# Substitutions in a minibinder against a DUF4936 protein

An arginine flanked by glutamates sits on a helix of the target, a bacterial DUF4936 domain-containing protein, offering both a charged tip and a long stalk to pack against. The site also includes a small nonpolar patch and an aspartate-rich stretch.

Target sequence: MLTVFIEYKLDTEKRSHALQLLASMAERMEALGAHQYRLMEGLDQPGLFVETFEVETVQIYEDIKANRLADQDFCDCISGGATKLHVWAFRPVELG

Starting minibinder, 93 residues: QVVRRFRNVEPLARRLLPGVASYRRIVRRVRRFVRRAQRELAARSAAEGDPGARWRPIEIFARRRGDRLAVAVQYESTRGRRAWRNRVVRLDQ

Predicted starting complex, target first:
């Protein structure tokens, strides 16, 4: 199980449209194989957003990353565009 | 975990809704969503100064978990732009 994080800053003037798209992003991530989707905005950084969810395989992660980076409707709402959509995946670390 | 990919809505019932008594209603709701989202994309393109842009669904992703059917539709415009519209449909309604 991998945990995925997606981070970006929304263009202030396009925030309303981005939030409309984000209102159903949980459904999209679920349809693409994700679990436990959460959407959060920076406590001290208005307009900075983090999405997090879990995926079972690297292939699901890579497919979601490619699909998110190619989503021009959403990425046009990001300050700096698609190159500022940061996507990472993390493995759990086992501790005693 | 079974993410299914479709080119159109019609095969969805056979692959994801076996044993669902209301499957025709569910397929109709998904089809209506796909068409409504297509119209919304066209309206948005027109509002952004490109009323000639046409949008078409190019792929439907769906995944069933119990009574939830999650659907994500990828569209492509005649300008080569891509967009997504998504919905959950409850199977017990």
């Amino acid at each position: 199980m991998l945990t995925v994080f997606i981070e970006y800053k929304l263009d202030t003037e396009k925030r309303s449209h981005a939030l409309q798209l984000l209102a159903s992003m949980a459904e999209r991530m679920e349809a693409l194989g994700a679990h436990q989707y959460r959407l959060m905005e920076g406590l001290d950084q208005p307009g900075l957003f983090v999405e997090t969810f879990e995926v079972e395989t690297v292939q699901i992660y890579e497919d979601i990353k490619a699909n998110r980076l190619a989503d021009q409707d959403f990425c046009d709402c990001i300050s700096g565009g698609a190159t500022k959509l940061h996507v990472w995946a993390f493995r759990p670390v086992e501790l005693g | 975990q079974v993410v299914r990919r479709f080119r159109n809505v019609e095969p969805l019932a056979r692959r994801l809704l076996p044993g669902v008594a209301s499957y025709r209603r569910i397929v109709r709701r998904v089809r209506r969503f796909v068409r409504r989202a297509q119209r919304e994309l066209a309206a948005r393109s027109a509002a952004e100064g490109d009323p000639g842009a046409r949008w078409r669904p190019i792929e439907i992703f769906a995944r069933r978990r119990g009574d939830r059917l999650a659907v994500a539709v990828q569209y492509e415009s005649t300008r080569g732009r891509r967009a997504w519209r998504n919905r959950v449909v409850r199977l017990d309604q």

The structures and binding outcomes here are all computer predictions, not measurements. Each round makes one substitution in the current lead, the best design so far.

## Round 1: N to S at position 86

Binder N86, on strand 4, hydrogen-bonds to target S24 and rests against E27 and that arginine, R28. The predicted takeaway for serine: binding improves, and S86 is carried forward. Serine keeps those contacts and adds hydrogen bonds to the backbone of S24 and R28, probably because its short side chain fits close to the helix.

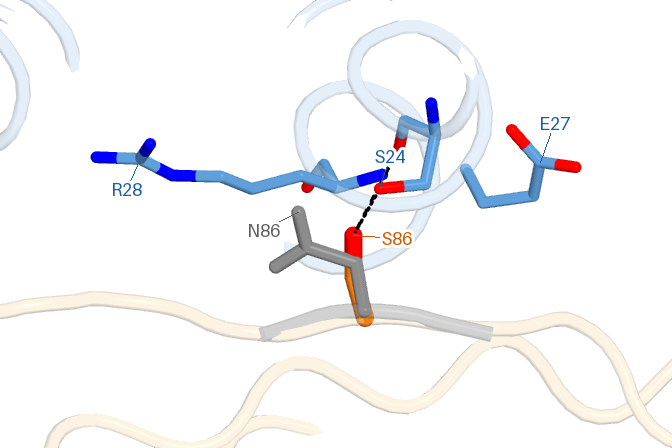
N to S at position 86, with the old side chain gray, the new one orange, and target S24, E27 and R28 blue. The close-ups each come from a single predicted structure, whose polar contacts are dashed; the discussion ignores those that don't recur across predictions.

## Round 2: R to I at position 87

Binder R87, on strand 4, only grazes target E27. With isoleucine, the design likely ranks alongside the current lead, which stays. I87 is just as peripheral, suggesting that neither side chain contributes much.

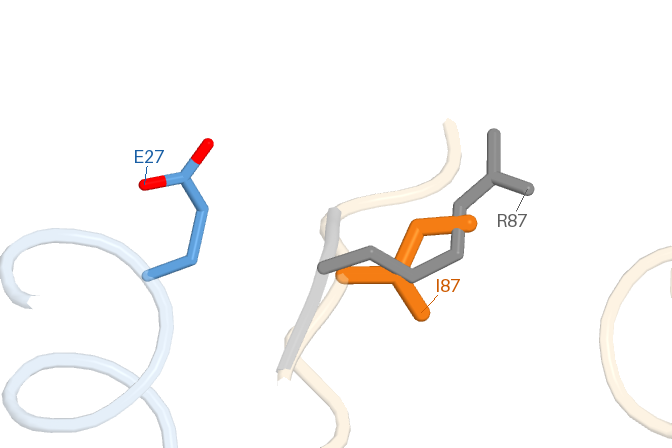
R to I at position 87, with target E27.

## Round 3: V to Y at position 3

Binder V3, in a loop, lies against target A31 and L32. Predicted affinity with tyrosine turns out lower, so valine stays. Y3 keeps L32 and hydrogen-bonds to target D63 but loses A31; compact valine seems to suit this nonpolar patch better.

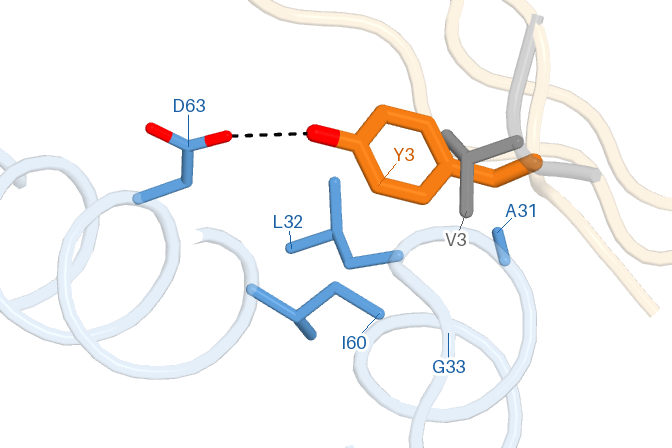
V to Y at position 3, with target A31, L32 and D63.

## Round 4: A to I at position 70

Binder A70, on strand 3, sits against target E30 and A31. Isoleucine here is a probable impairment and is dropped. It also reaches target E27, but binder R63 loses its packing against A31 and G33, as though the added bulk props the surfaces apart.

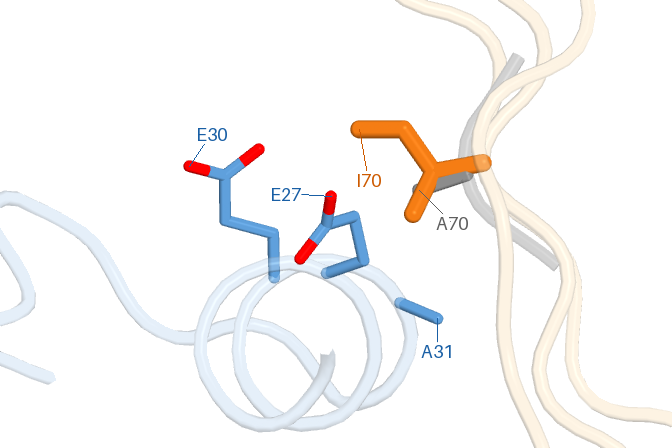
A to I at position 70, with target E27, E30 and A31.

## Round 5: F to L at position 61

Binder F61, on strand 2, leans on target L32. Leucine is predicted to yield a looser binder, so F61 remains. L61 still meets L32, but may cover it less fully than an aromatic ring does.

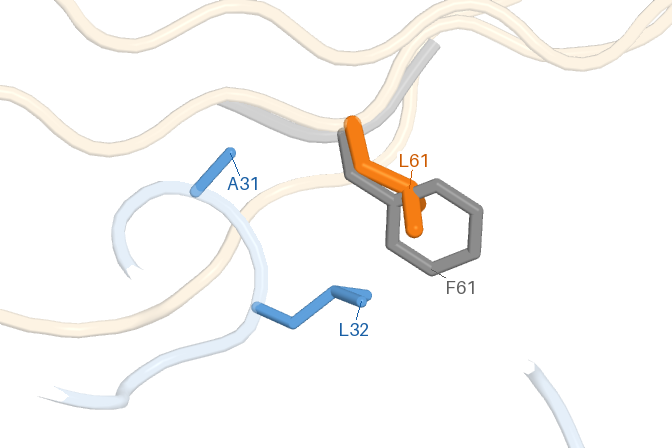
F to L at position 61, with target A31 and L32.

## Round 6: S to Q at position 86

Binder S86 hydrogen-bonds to target S24 and the backbone of S24 and R28, and touches E27. With glutamine, modelled binding deteriorates sharply, and serine stays. Q86 retains the S24 bonds but loses the one to R28's backbone. Like asparagine, it is probably too large for serine's close approach.

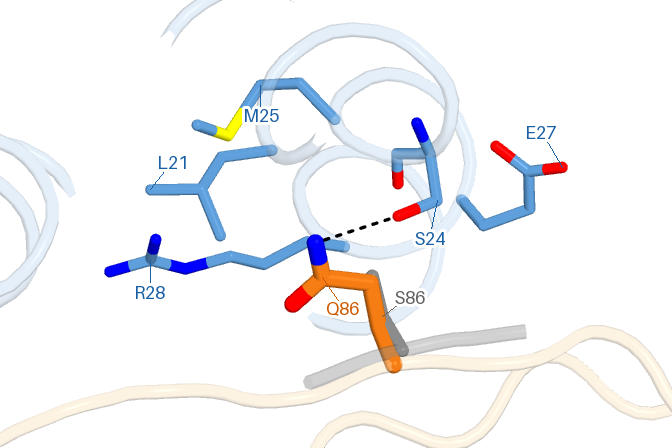
S to Q at position 86, with target S24, E27 and R28.

## Round 7: A to D at position 83

Binder A83, on strand 4, rests against target D73. With aspartate, the design likely ranks far below the current lead and is discarded. No reliable bound arrangement emerges, though repulsion or crowding beside D73 is a plausible cause.

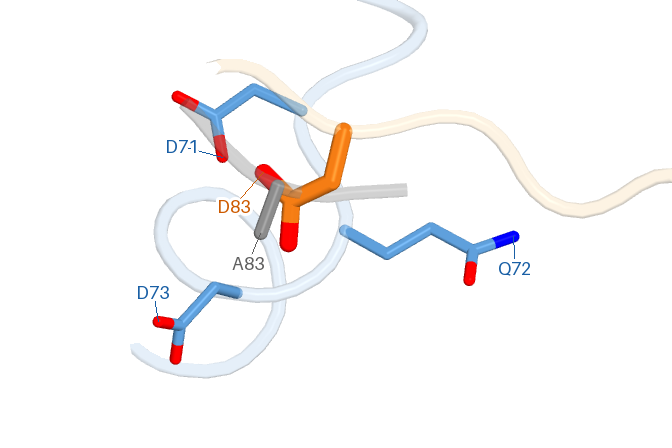
A to D at position 83, with target D71, Q72 and D73.

## Round 8: A to V at position 70

Binder A70 contacts target E30 and A31. Computed affinity with valine comes out lower, so alanine stays. Like isoleucine, valine adds contact with target E27, and binder W84 now meets target L32. These gains apparently cannot offset a branched side chain in a tight space.

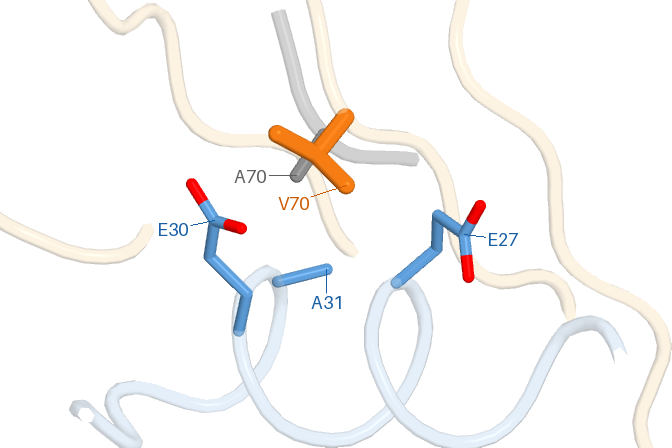
A to V at position 70, with target E27, E30 and A31.

## Round 9: V to F at position 71

Binder V71, on strand 3, makes only glancing contact with target A31. Phenylalanine is a probable wash and is not adopted. Its ring engages A31 no further, so the extra bulk presumably lies outside the interface.

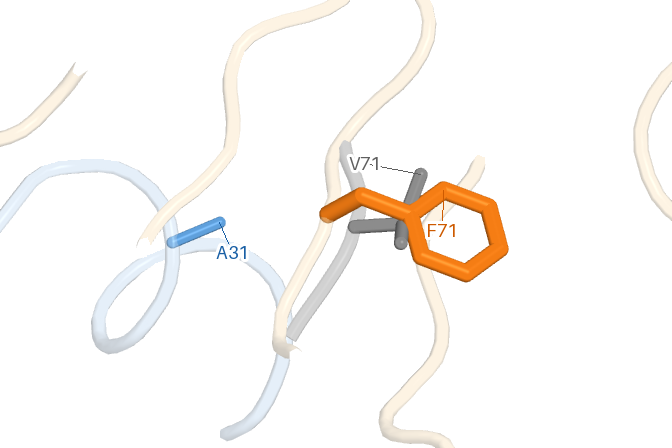
V to F at position 71, with target A31.

## Round 10: R to D at position 44

Binder R44, on helix 2, packs against and hydrogen-bonds to target H17, and forms a salt bridge with D73. Aspartate is predicted to yield a binder about equivalent to the current lead, which keeps R44. D44 has no stable target contact, binder R82 loses backbone hydrogen bonds to target Q72 and D73, and binder A83 leaves D73. The contacts do not explain why this costs so little.

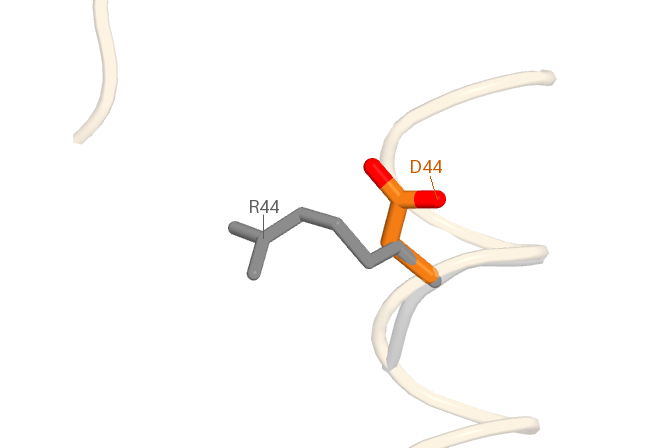
R to D at position 44, with the old binder laid onto the new pose and no target residue near enough to draw.

## Round 11: R to H at position 68

Binder R68, on strand 3, lies against target E30 and forms a salt bridge with it. The takeaway for histidine: predicted binding deteriorates, and R68 stays. H68 offers E30 only a hydrogen bond, so the shorter, mostly neutral side chain probably cannot replace the charge pair.

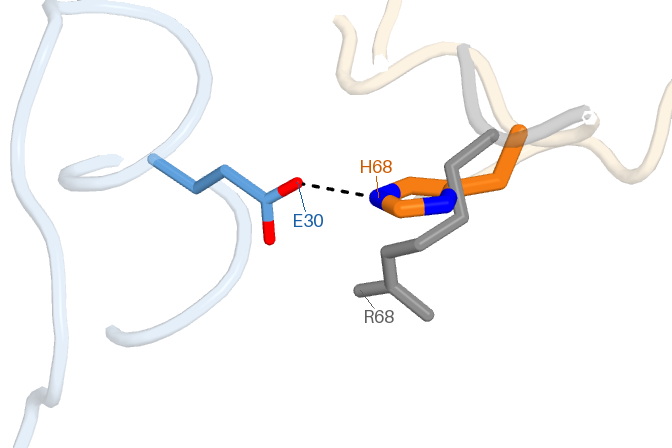
R to H at position 68, with target E30.

## Round 12: G to S at position 80

Binder G80, on strand 4, just brushes target Q72. With serine, the design likely falls far below the current lead, so glycine remains. The variant cannot be placed on the target with confidence. Glycine may permit a backbone shape needed here, but the contacts give no explanation.

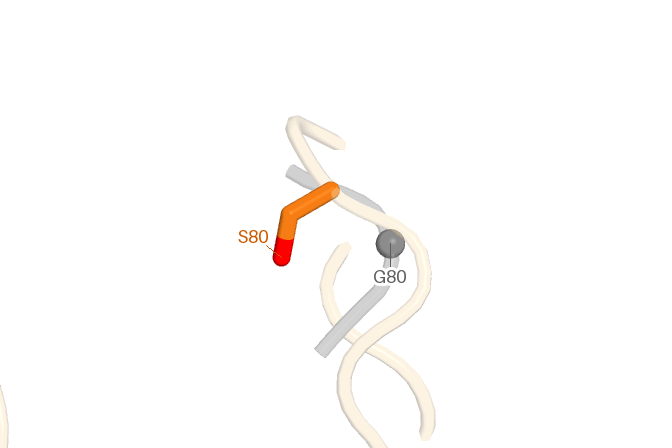
G to S at position 80, with the variant laid onto the earlier design's pose and no target residue near enough to draw.

## Round 13: R to M at position 68

Binder R68 pairs with target E30 through both charge and packing. Expected affinity with methionine is lower, and arginine is retained. M68 holds no lasting target contact, although binder R63 and R65 gain salt bridges to E30 and binder W84 meets target L32. Together with histidine, this suggests that the positive charge matters at position 68 itself.

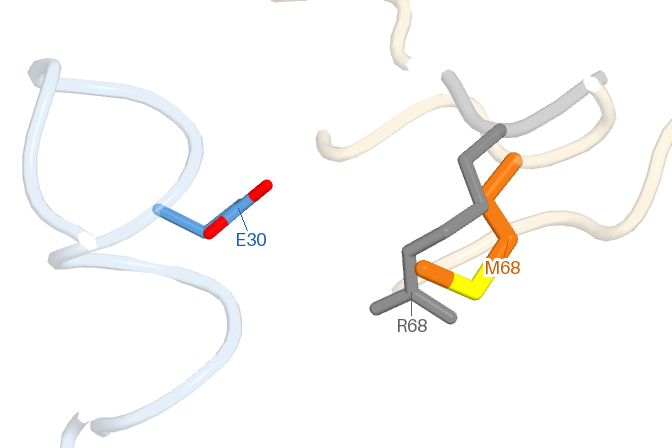
R to M at position 68, with target E30.

## Round 14: R to L at position 85

Binder R85, on strand 4, forms a salt bridge with target D73. Leucine is a probable impairment, and a large one, so R85 stays. L85 finds no steady partner, binder V3 loses target A31, and binder R44 loses target H17. These scattered losses suggest that the salt bridge helps position the whole binder.

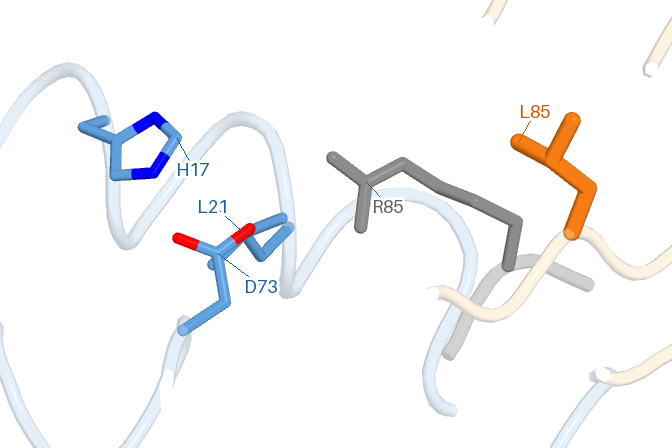
R to L at position 85, with target H17, L21 and D73.

## Round 15: A to L at position 83

Binder A83 abuts target D73. Leucine yields a far looser binder in the prediction and is dropped. No dependable pose results. Since uncharged leucine fares as poorly as aspartate, limited room is a likelier shared cause than charge.

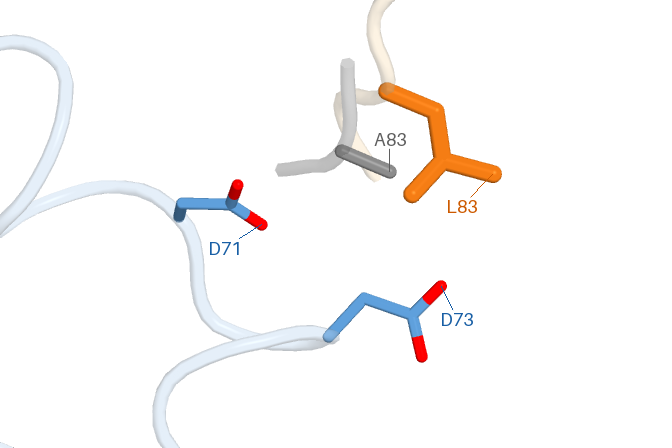
A to L at position 83, with target D71 and D73.

## Round 16: W to M at position 84

Binder W84, on strand 4, packs against target R28, N67 and D71. With methionine, modelled binding improves greatly, and M84 joins the current lead. It keeps R28 and N67 and gives up D71. The contacts alone do not explain the gain, but a flexible chain may settle against R28 more easily than a rigid indole.

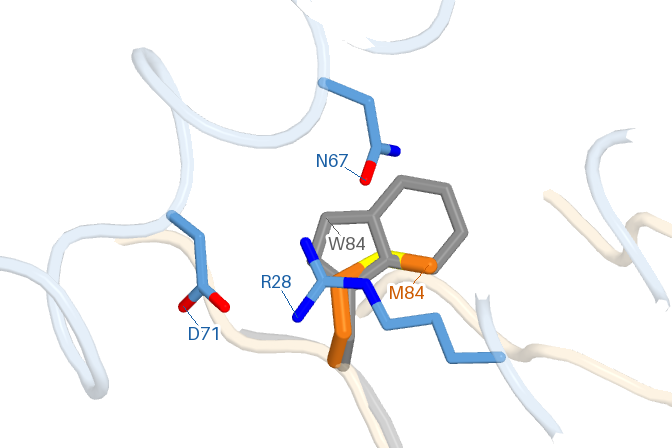
W to M at position 84, with target R28, N67 and D71.

## Round 17: F to Y at position 61

Binder F61 touches target L32. With tyrosine, the design likely ranks level with the current lead, which keeps phenylalanine. Y61 preserves the contact. Read alongside leucine, this suggests that the ring matters and the hydroxyl adds little.

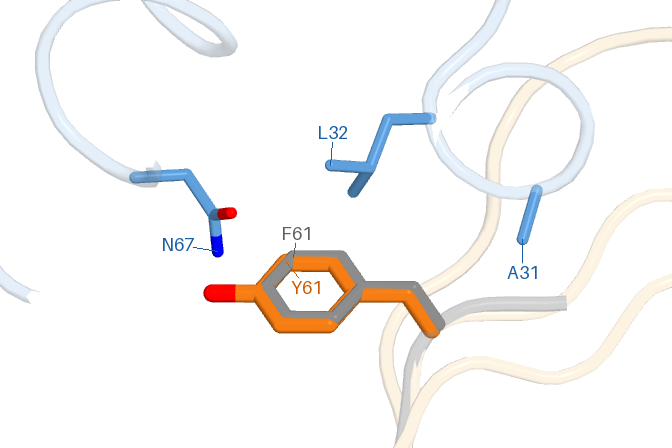
F to Y at position 61, with target A31, L32 and N67.

## Round 18: V to P at position 2

Binder V2, in the N-terminal loop, has no persistent target contact. Predicted affinity with proline turns out higher, and P2 is carried forward. Proline has no such contact either, so the effect appears indirect, perhaps a stiffening of the loop that presents binder V3.

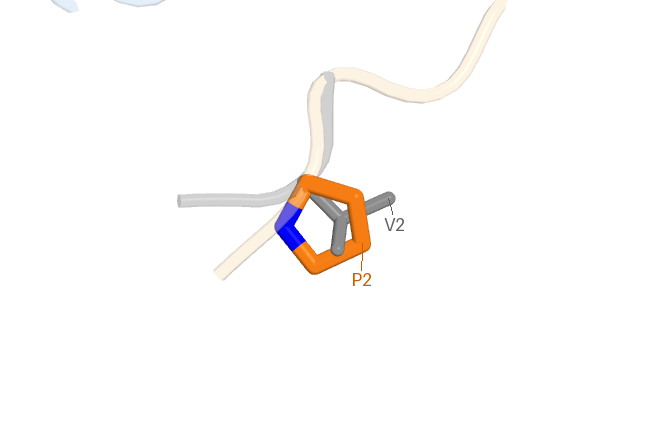
V to P at position 2, with no target residue near enough to draw.

## Round 19: A to L at position 83

Binder A83 still rests against target D73, now in a lead carrying M84 and P2. Leucine is again a probable severe impairment, and alanine stays. The bound pose is once more uncertain, suggesting that a slimmer neighbour at position 84 frees no room here.

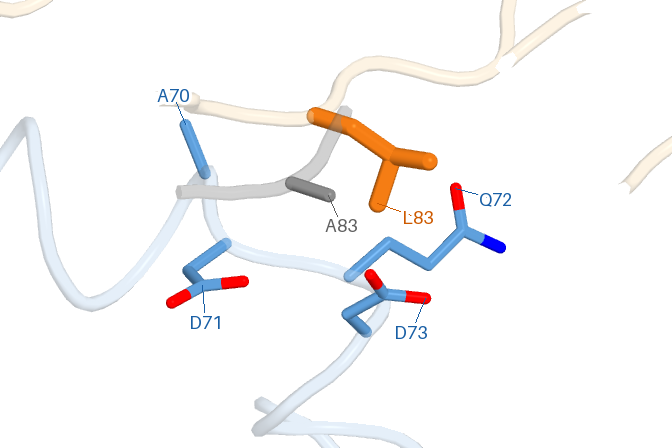
A to L at position 83, with target A70, D71, Q72 and D73.

## The resulting design

The best design combines N to S at position 86, W to M at position 84 and V to P at position 2. It is predicted to bind far better than the starting design, with a confidently modelled interface.

Final sequence: QPVRRFRNVEPLARRLLPGVASYRRIVRRVRRFVRRAQRELAARSAAEGDPGARWRPIEIFARRRGDRLAVAVQYESTRGRRAMRSRVVRLDQ

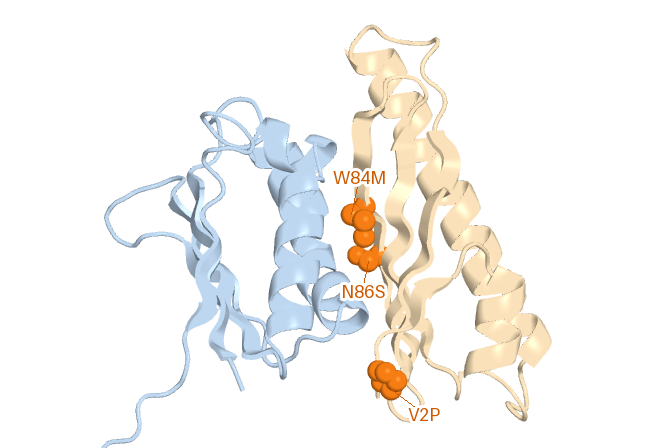
The whole final complex, with the target pale blue, the binder pale orange and side chains that differ from the start as orange spheres.

## What this target wants from a binder

The predictions favor a close-fitting strand 4, where binder R82 pairs backbone to backbone with target Q72 and D73. Along that strand they prefer glycine at 80, alanine at 83, flexible methionine at 84 against target R28 and N67, arginine at 85 for target D73, and small, polar serine at 86 beside target S24.

Elsewhere they favor arginine at 68 for target E30, alanine at 70 against E30 and A31, and valine at 3 with an aromatic ring at 61 over target L32. Proline at 2 appears to help indirectly. Binder positions 44, 71 and 87 each tolerate the one substitution tried.

The changes to avoid most, by these predictions, are larger side chains at 80, 83 or 86 and loss of the arginine at 85. Added bulk at 3 or 70, loss of the ring at 61 and loss of the charge at 68 carry smaller but clear predicted costs.